The binder covers a patch of strands and loops on acetolactate synthase from Eubacteriales, where exposed phenylalanines and valines lie among charged and polar side chains. The target sequence may represent a single domain of the enzyme.

Target: MIIKQLSVFVENKKGKLGFITEKLAENDVDISALSLADTTDFGVLRLIVDKPDVAYRALMESGVVVRISDVVAVAMDDVPGGVSSALKVLNDKDIGIEYVYACVGKTPGKALMVIKPDELDRAEAELYQAGYGKISPADIYRI

Starting design, a 93-residue minibinder: GLKEYAERIKETLKLVFEEDVEIIYAKEISENVYRFIVEIYNDPGEPRQLVAAIVKVENGKLSPKLYQQEYYTEEEREEIIEKYKKLAEEENQ

All complexes here are modeled, and the binding outcomes are predictions drawn from them, not measurements.

The starting binder meets the target mainly through helix 1, the loop after it, and strand 4. These cover target F9, F42 and V65 and form salt bridges with target D41, R67 and K116. Each candidate makes replacements in the running best, initially the starting design, and is compared with it.

## Candidate 1: T12L and E18L

With T12L in helix 1 and E18L in the following loop, the design ranks far lower. Binder T12 originally rests against target F9 and F42, while E18 hydrogen-bonds to target Y99 and pairs with K116. Leucine can make neither polar interaction, a plausible cost, but the candidate has no reliable modeled placement to confirm it.

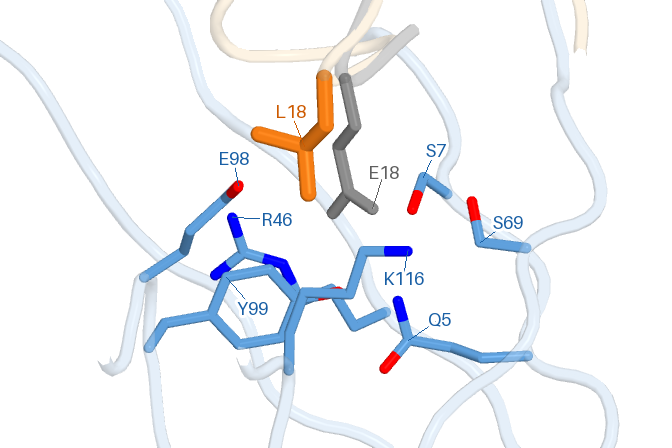
E18L near target Y99 and K116, with the old side chain gray, the new one orange and target residues blue. Only one of the repeated predictions is pictured each time, with dashes for its possible hydrogen bonds; only those that persist from model to model count as bonds in the text.

## Candidate 2: E18R and L66M

Combining E18R with L66M in strand 4 gives a much poorer predicted binder. Arginine could relieve the like-charge approach of binder E18 to target E98, but it would face the positive target K116. Methionine substitutes a more flexible chain for the leucine on target F9 and V65. The new contacts are uncertain, and either replacement could be responsible.

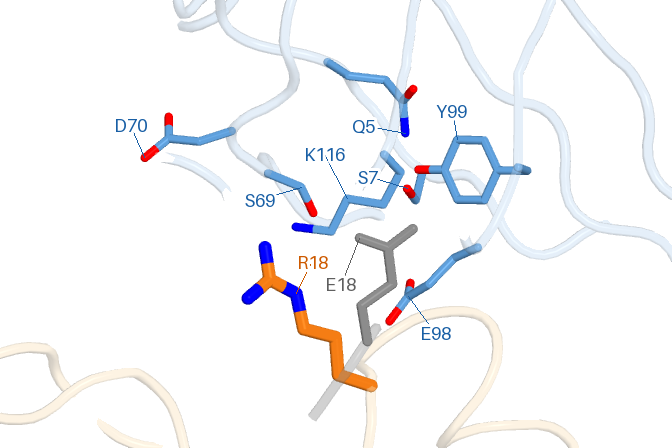
E18R beside target E98, Y99 and K116.

## Candidate 3: R35N and L66V

R35N in strand 2, together with L66V, scores below the running best. Binder R35 has no persistent contact with the target, whereas L66 touches target F9 and V65, and valine shortens its reach. Without a dependable model of the complex, altered packing cannot be separated from an effect of R35N on the binder itself.

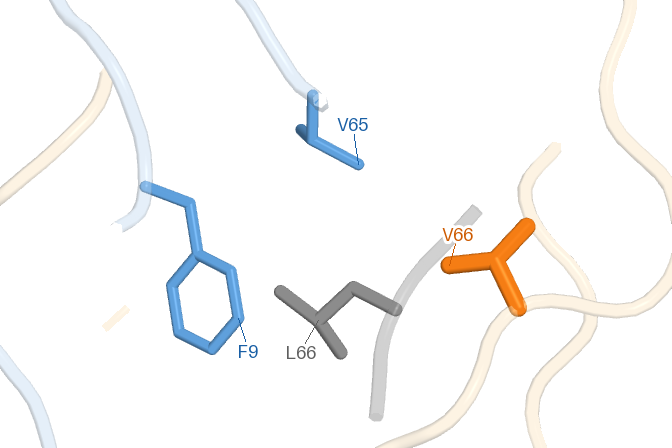
L66V laid onto the earlier design's pose, with target F9 and V65.

## Candidate 4: V16S and E19K

V16S in helix 1 and E19K in the adjoining loop are predicted to destabilize the complex greatly. Binder V16 lies against target F9, and E19 forms a salt bridge with target R67. The new arrangement is unresolved, but both replacements look costly: serine offers the ring less nonpolar surface, and lysine would repel the arginine.

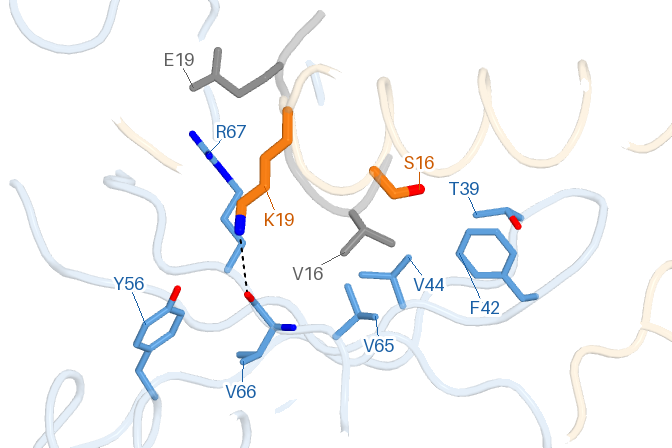
V16S and E19K with target F42, V44, V65 and R67.

## Candidate 5: T12Y and L66V

The pairing of T12Y with L66V is computed to be strongly unfavorable. Binder T12 fits against target F9 and F42, where a tyrosine ring may be too large. Crowding is only an inference, since the binder cannot be placed with confidence and position 66, another contact with target F9, changes too.

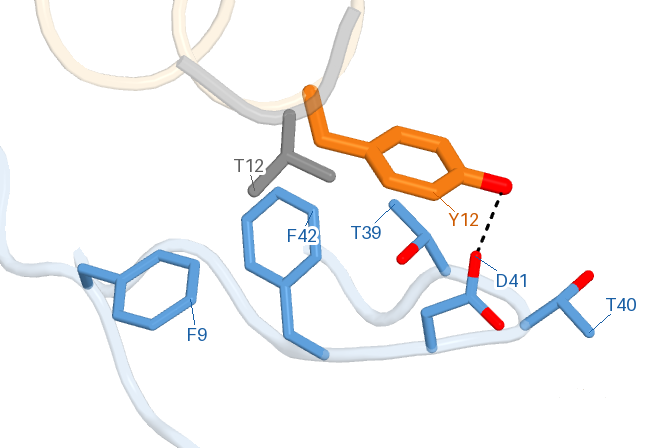
T12Y among target F9, T39 and F42.

## Candidate 6: N59D and L66V

The loop replacement N59D, made alongside L66V, ranks lower than the running best. Neither residue at binder position 59 engages the target steadily. V66 keeps target V65 but loses F9. Elsewhere, binder L62 loses its backbone hydrogen bond and packing with target D41, and binder Q68 leaves target M60. Strand 4 appears to loosen, which a new contact between binder V16 and target S7 may not offset.

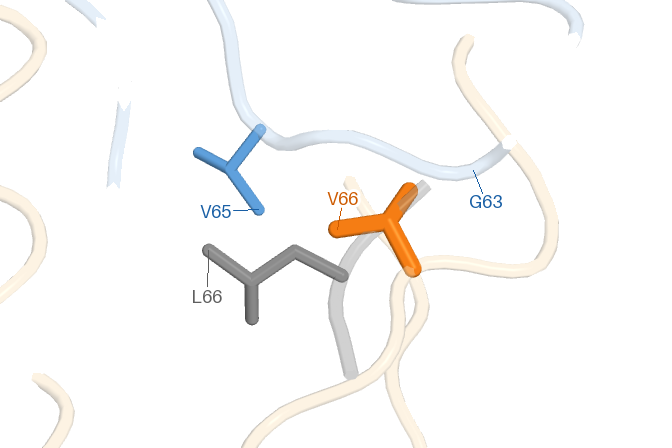
L66V near target G63 and V65, with the old binder laid onto the new pose.

## Candidate 7: T12Y and P64V

T12Y with P64V in strand 4 scores far below the running best. Both original residues touch target F9, and no trustworthy pose shows where their successors go. Tyrosine at binder position 12 has now fared badly with different partners, which supports a size limit there without isolating it.

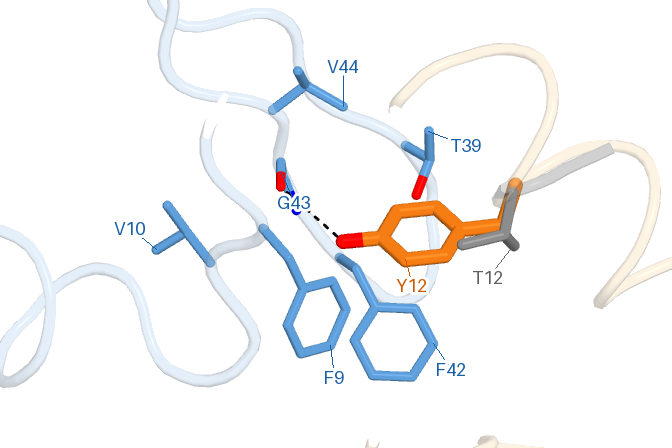
T12Y with target F9, F42 and V44.

## Candidate 8: L15N and E18D

L15N in helix 1 and E18D yield a poorer predicted binder. Asparagine puts a polar amide where binder L15 covers target F42. Aspartate preserves the charge of binder E18 but is a methylene shorter, so it may struggle to reach target Y99 and K116. Both explanations are tentative because the modeled placement is unreliable.

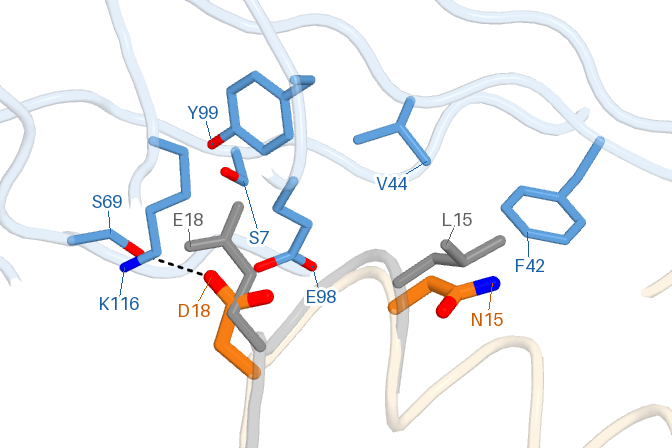
E18D and L15N with target F42, Y99 and K116.

## Candidate 9: Q68I and Y71I

With Q68I in strand 4 and Y71I in the next loop, the design ranks about level with the running best and is not carried forward. Binder I68 retains packing against target M60 and V65 but gives up glutamine's hydrogen bond to the target V66 backbone. Binder I71 loses tyrosine's hydrogen bond to target Y56, and binder K65 comes near the like-charged target K13. The lost bonds seem to contribute little overall, perhaps because water can replace them.

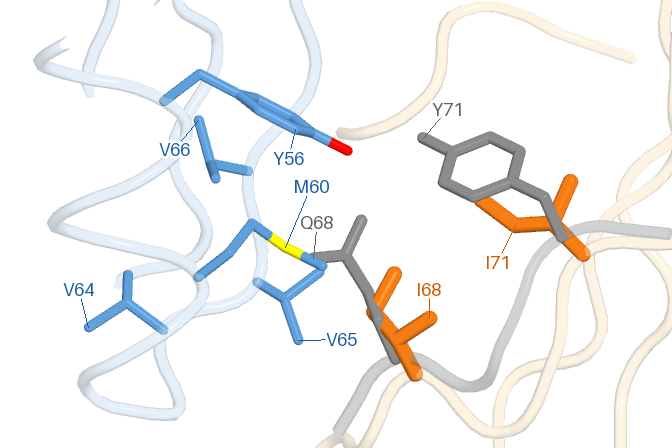
Q68I and Y71I beside target Y56, M60, V65 and V66.

## Candidate 10: E19P and L66K

Together, E19P and L66K are computed to be unfavorable. Proline removes the charge that pairs with target R67 and restricts the loop's backbone. Lysine brings a charge to the nonpolar surface of target F9 and V65, where shedding water would be expensive. The modeled complex is too uncertain to show which matters more.

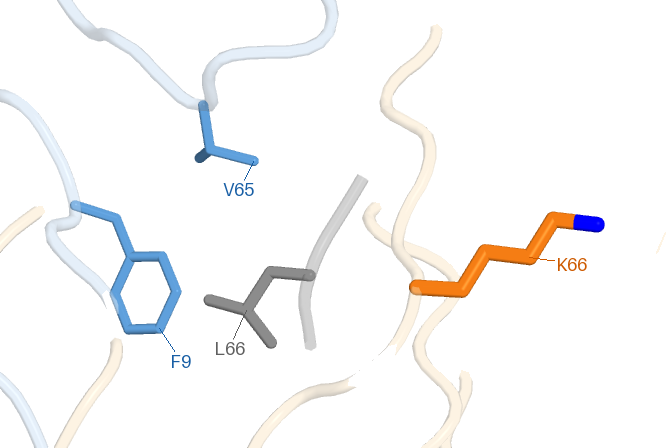
L66K laid onto the earlier design's pose, next to target F9 and V65.

## Candidate 11: P64A and L66V

P64A and L66V, both in strand 4, make a far better predicted binder, which becomes the running best. Where binder P64 touched target F9, A64 meets target E11 and F42. Binder V66 holds target F9 and V65 and also reaches target E11. Helix 1 gains as well: I9 meets target F42, and T12 adds packing and a hydrogen bond with target T39. Packing is lost between binder E18 and target Y99, and between binder Q68 and target M60 and V65.

Smaller strand residues may let the helix and strand settle together around the phenylalanines. L66V also appears in candidates that rank lower, which points to P64A or the combination, but alanine is never tested alone.

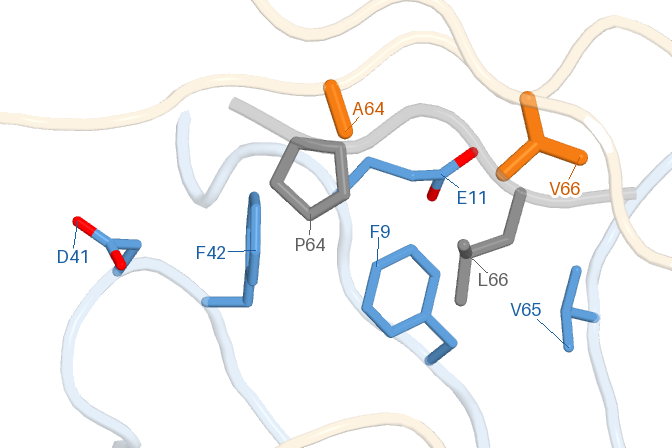
L66V and P64A against target F9, E11, F42 and V65.

## Candidate 12: E11K and E19G

Adding E11K in the binder's helix 1 and E19G drops the design far below the new running best. The hydrogen bond from binder E11 to target T40 disappears, as does the salt bridge from E19 to target R67, and neither new residue makes a lasting contact. Binder D43 and E46 take up salt bridges with R67, but T12 and V16 lose packing with target T39 and V8, respectively. Since R67 finds other partners, a less well seated helix may explain the loss.

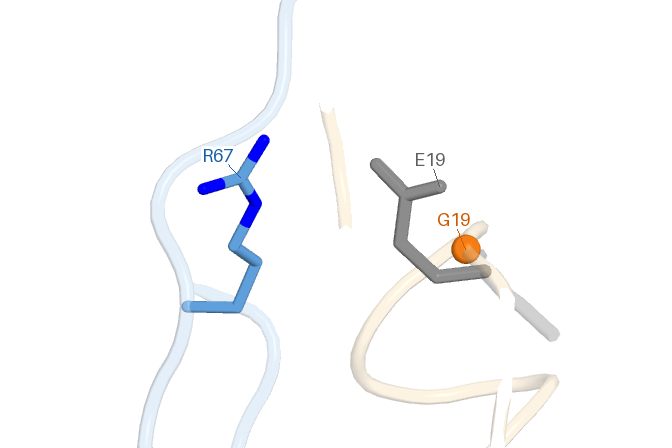
E19G beside target R67.

## Candidate 13: V51Y and Q69F

V51Y in strand 3 and Q69F in strand 4 are predicted to destabilize the complex. Binder Y51 touches target V65 just as valine does, gaining no partner for its bulk. Binder Q69 hydrogen-bonds to the backbone of target G63 and V64 and lies against V65, whereas F69 keeps none of this. Binder N42 also loses its hydrogen bond to target R67. The missing glutamine amide is a likely contributor.

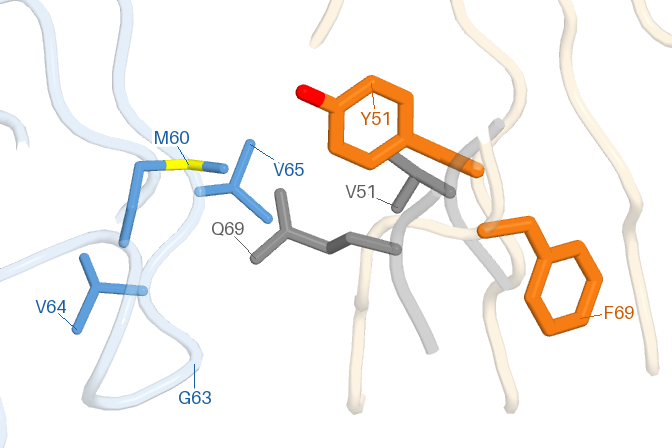
Q69F and V51Y near target G63, V64 and V65.

## Candidate 14: T12I and Q69H

The design bearing T12I and Q69H ranks much lower. Isoleucine keeps threonine's branching but is larger and lacks the hydroxyl suited to bonding with target T39. Histidine may not reproduce glutamine's bonds to the backbone of target G63 and V64. No convincing pose emerges to test either idea.

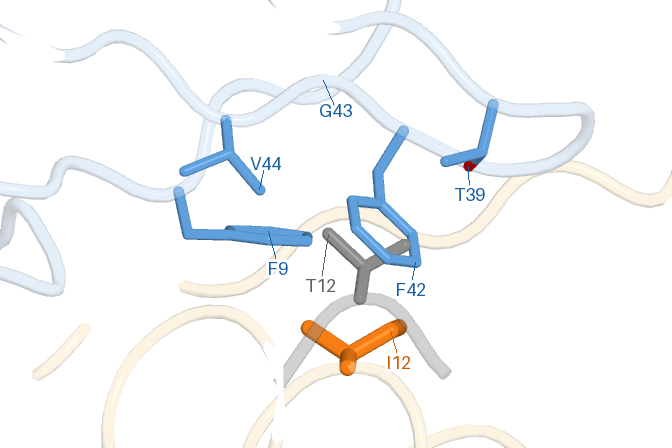
T12I among target F9, T39 and F42.

## Candidate 15: L13I and L62M

L13I in helix 1 and L62M in strand 4 are computed to be highly unfavorable. Binder L13 contacts target F9, while L62 lies against target D41 and F42 and makes a backbone hydrogen bond with D41. Both replacements remain hydrophobic, so shape or isoleucine's weaker helix preference may matter, though the new contacts cannot be established.

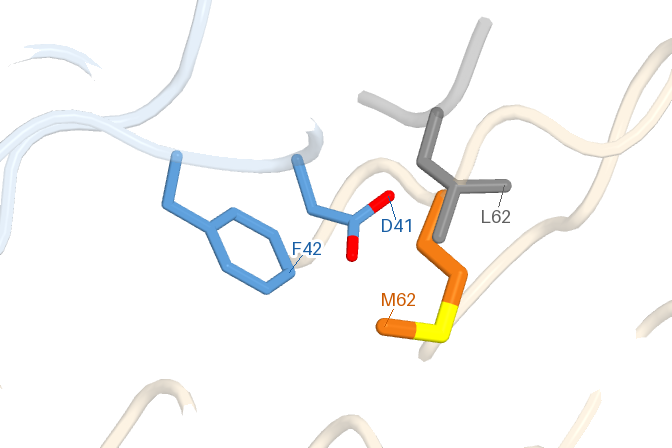
L62M next to target D41 and F42.

## Candidate 16: N42L and R48P

The loop replacements N42L and R48P score above the running best, and both are carried forward. Binder L42 trades asparagine's hydrogen bond with target R67 for packing against it, plausibly along the arginine's nonpolar stem. Binder D43 gains a salt bridge with R67 as E19 loses one. Binder R8 and I9 add packing with target D41 and F9, respectively, while L62 loses its backbone bond to target D41 and A64 leaves target E11.

Position 48 has no stable target contact before or after. Proline might stiffen that loop, but the credit cannot be divided between the replacements.

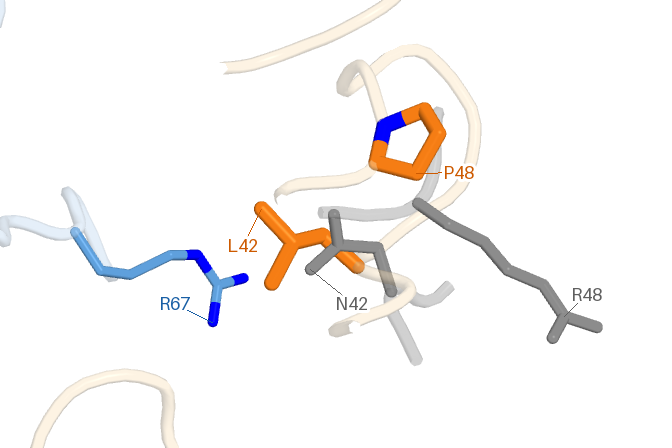
N42L and R48P with target R67.

## Candidate 17: T12D and Q68W

T12D with Q68W produces a far poorer predicted binder. Binder D12 keeps a hydrogen bond to target T39 and adds bonds to the backbone of T40 and D41, but it loses target F9 and sits near the negative charge of D41. In the running best, binder Q68 touches target M60 and V65 and bonds to the V66 backbone; tryptophan holds none of these contacts. Binder I9 also leaves target F9, and binder E11 loses target T40. Repulsion and lost packing probably outweigh the added bonds.

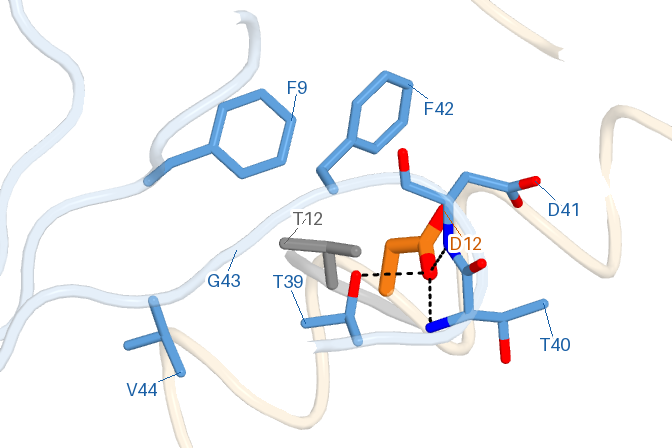
T12D with target F9, T39, T40, D41 and F42.

## The best design and what the target favors

The overall best is candidate 16, which carries N42L, R48P, P64A and L66V. It ranks far higher than the starting design, and its interface is modeled with confidence.

Final design: GLKEYAERIKETLKLVFEEDVEIIYAKEISENVYRFIVEIYLDPGEPPQLVAAIVKVENGKLSAKVYQQEYYTEEEREEIIEKYKKLAEEENQ

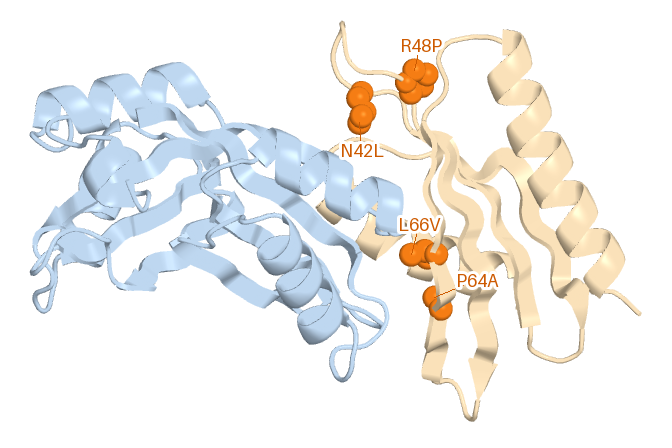
The final complex, with the target pale blue, the binder pale orange and side chains that differ from the start as orange spheres.

The predictions favor closely fitted nonpolar side chains over target F9, F42, V44 and V65. Binder I9, L13, L15, V16 and F17 supply them from helix 1, and V51, L62, A64 and V66 from the strands, with alanine and valine favored as a pair at 64 and 66. Position 12 appears to need a small, neutral residue such as threonine, which touches both phenylalanines while bonding to target T39.

Around this center, the models favor complementary polar groups: binder R8 for target D41, binder E11 for target T40, and a glutamate at 18 for target S69, Y99 and K116. Target R67 is served by packing from binder L42 and the charges of D43 and E46. The hydrogen bonds from binder positions 68 and 71 look dispensable, although packing at 68 may still count.

Because replacements come in pairs, cautions about single positions remain inferences. The predictions argue against bulk or negative charge at binder position 12, polar or charged residues at 15, 16 and 66, shortening or removing the acid at 18, and rings in place of glutamine at 68 or 69. Even conservative hydrophobic swaps beside the target's phenylalanines can carry a large predicted cost.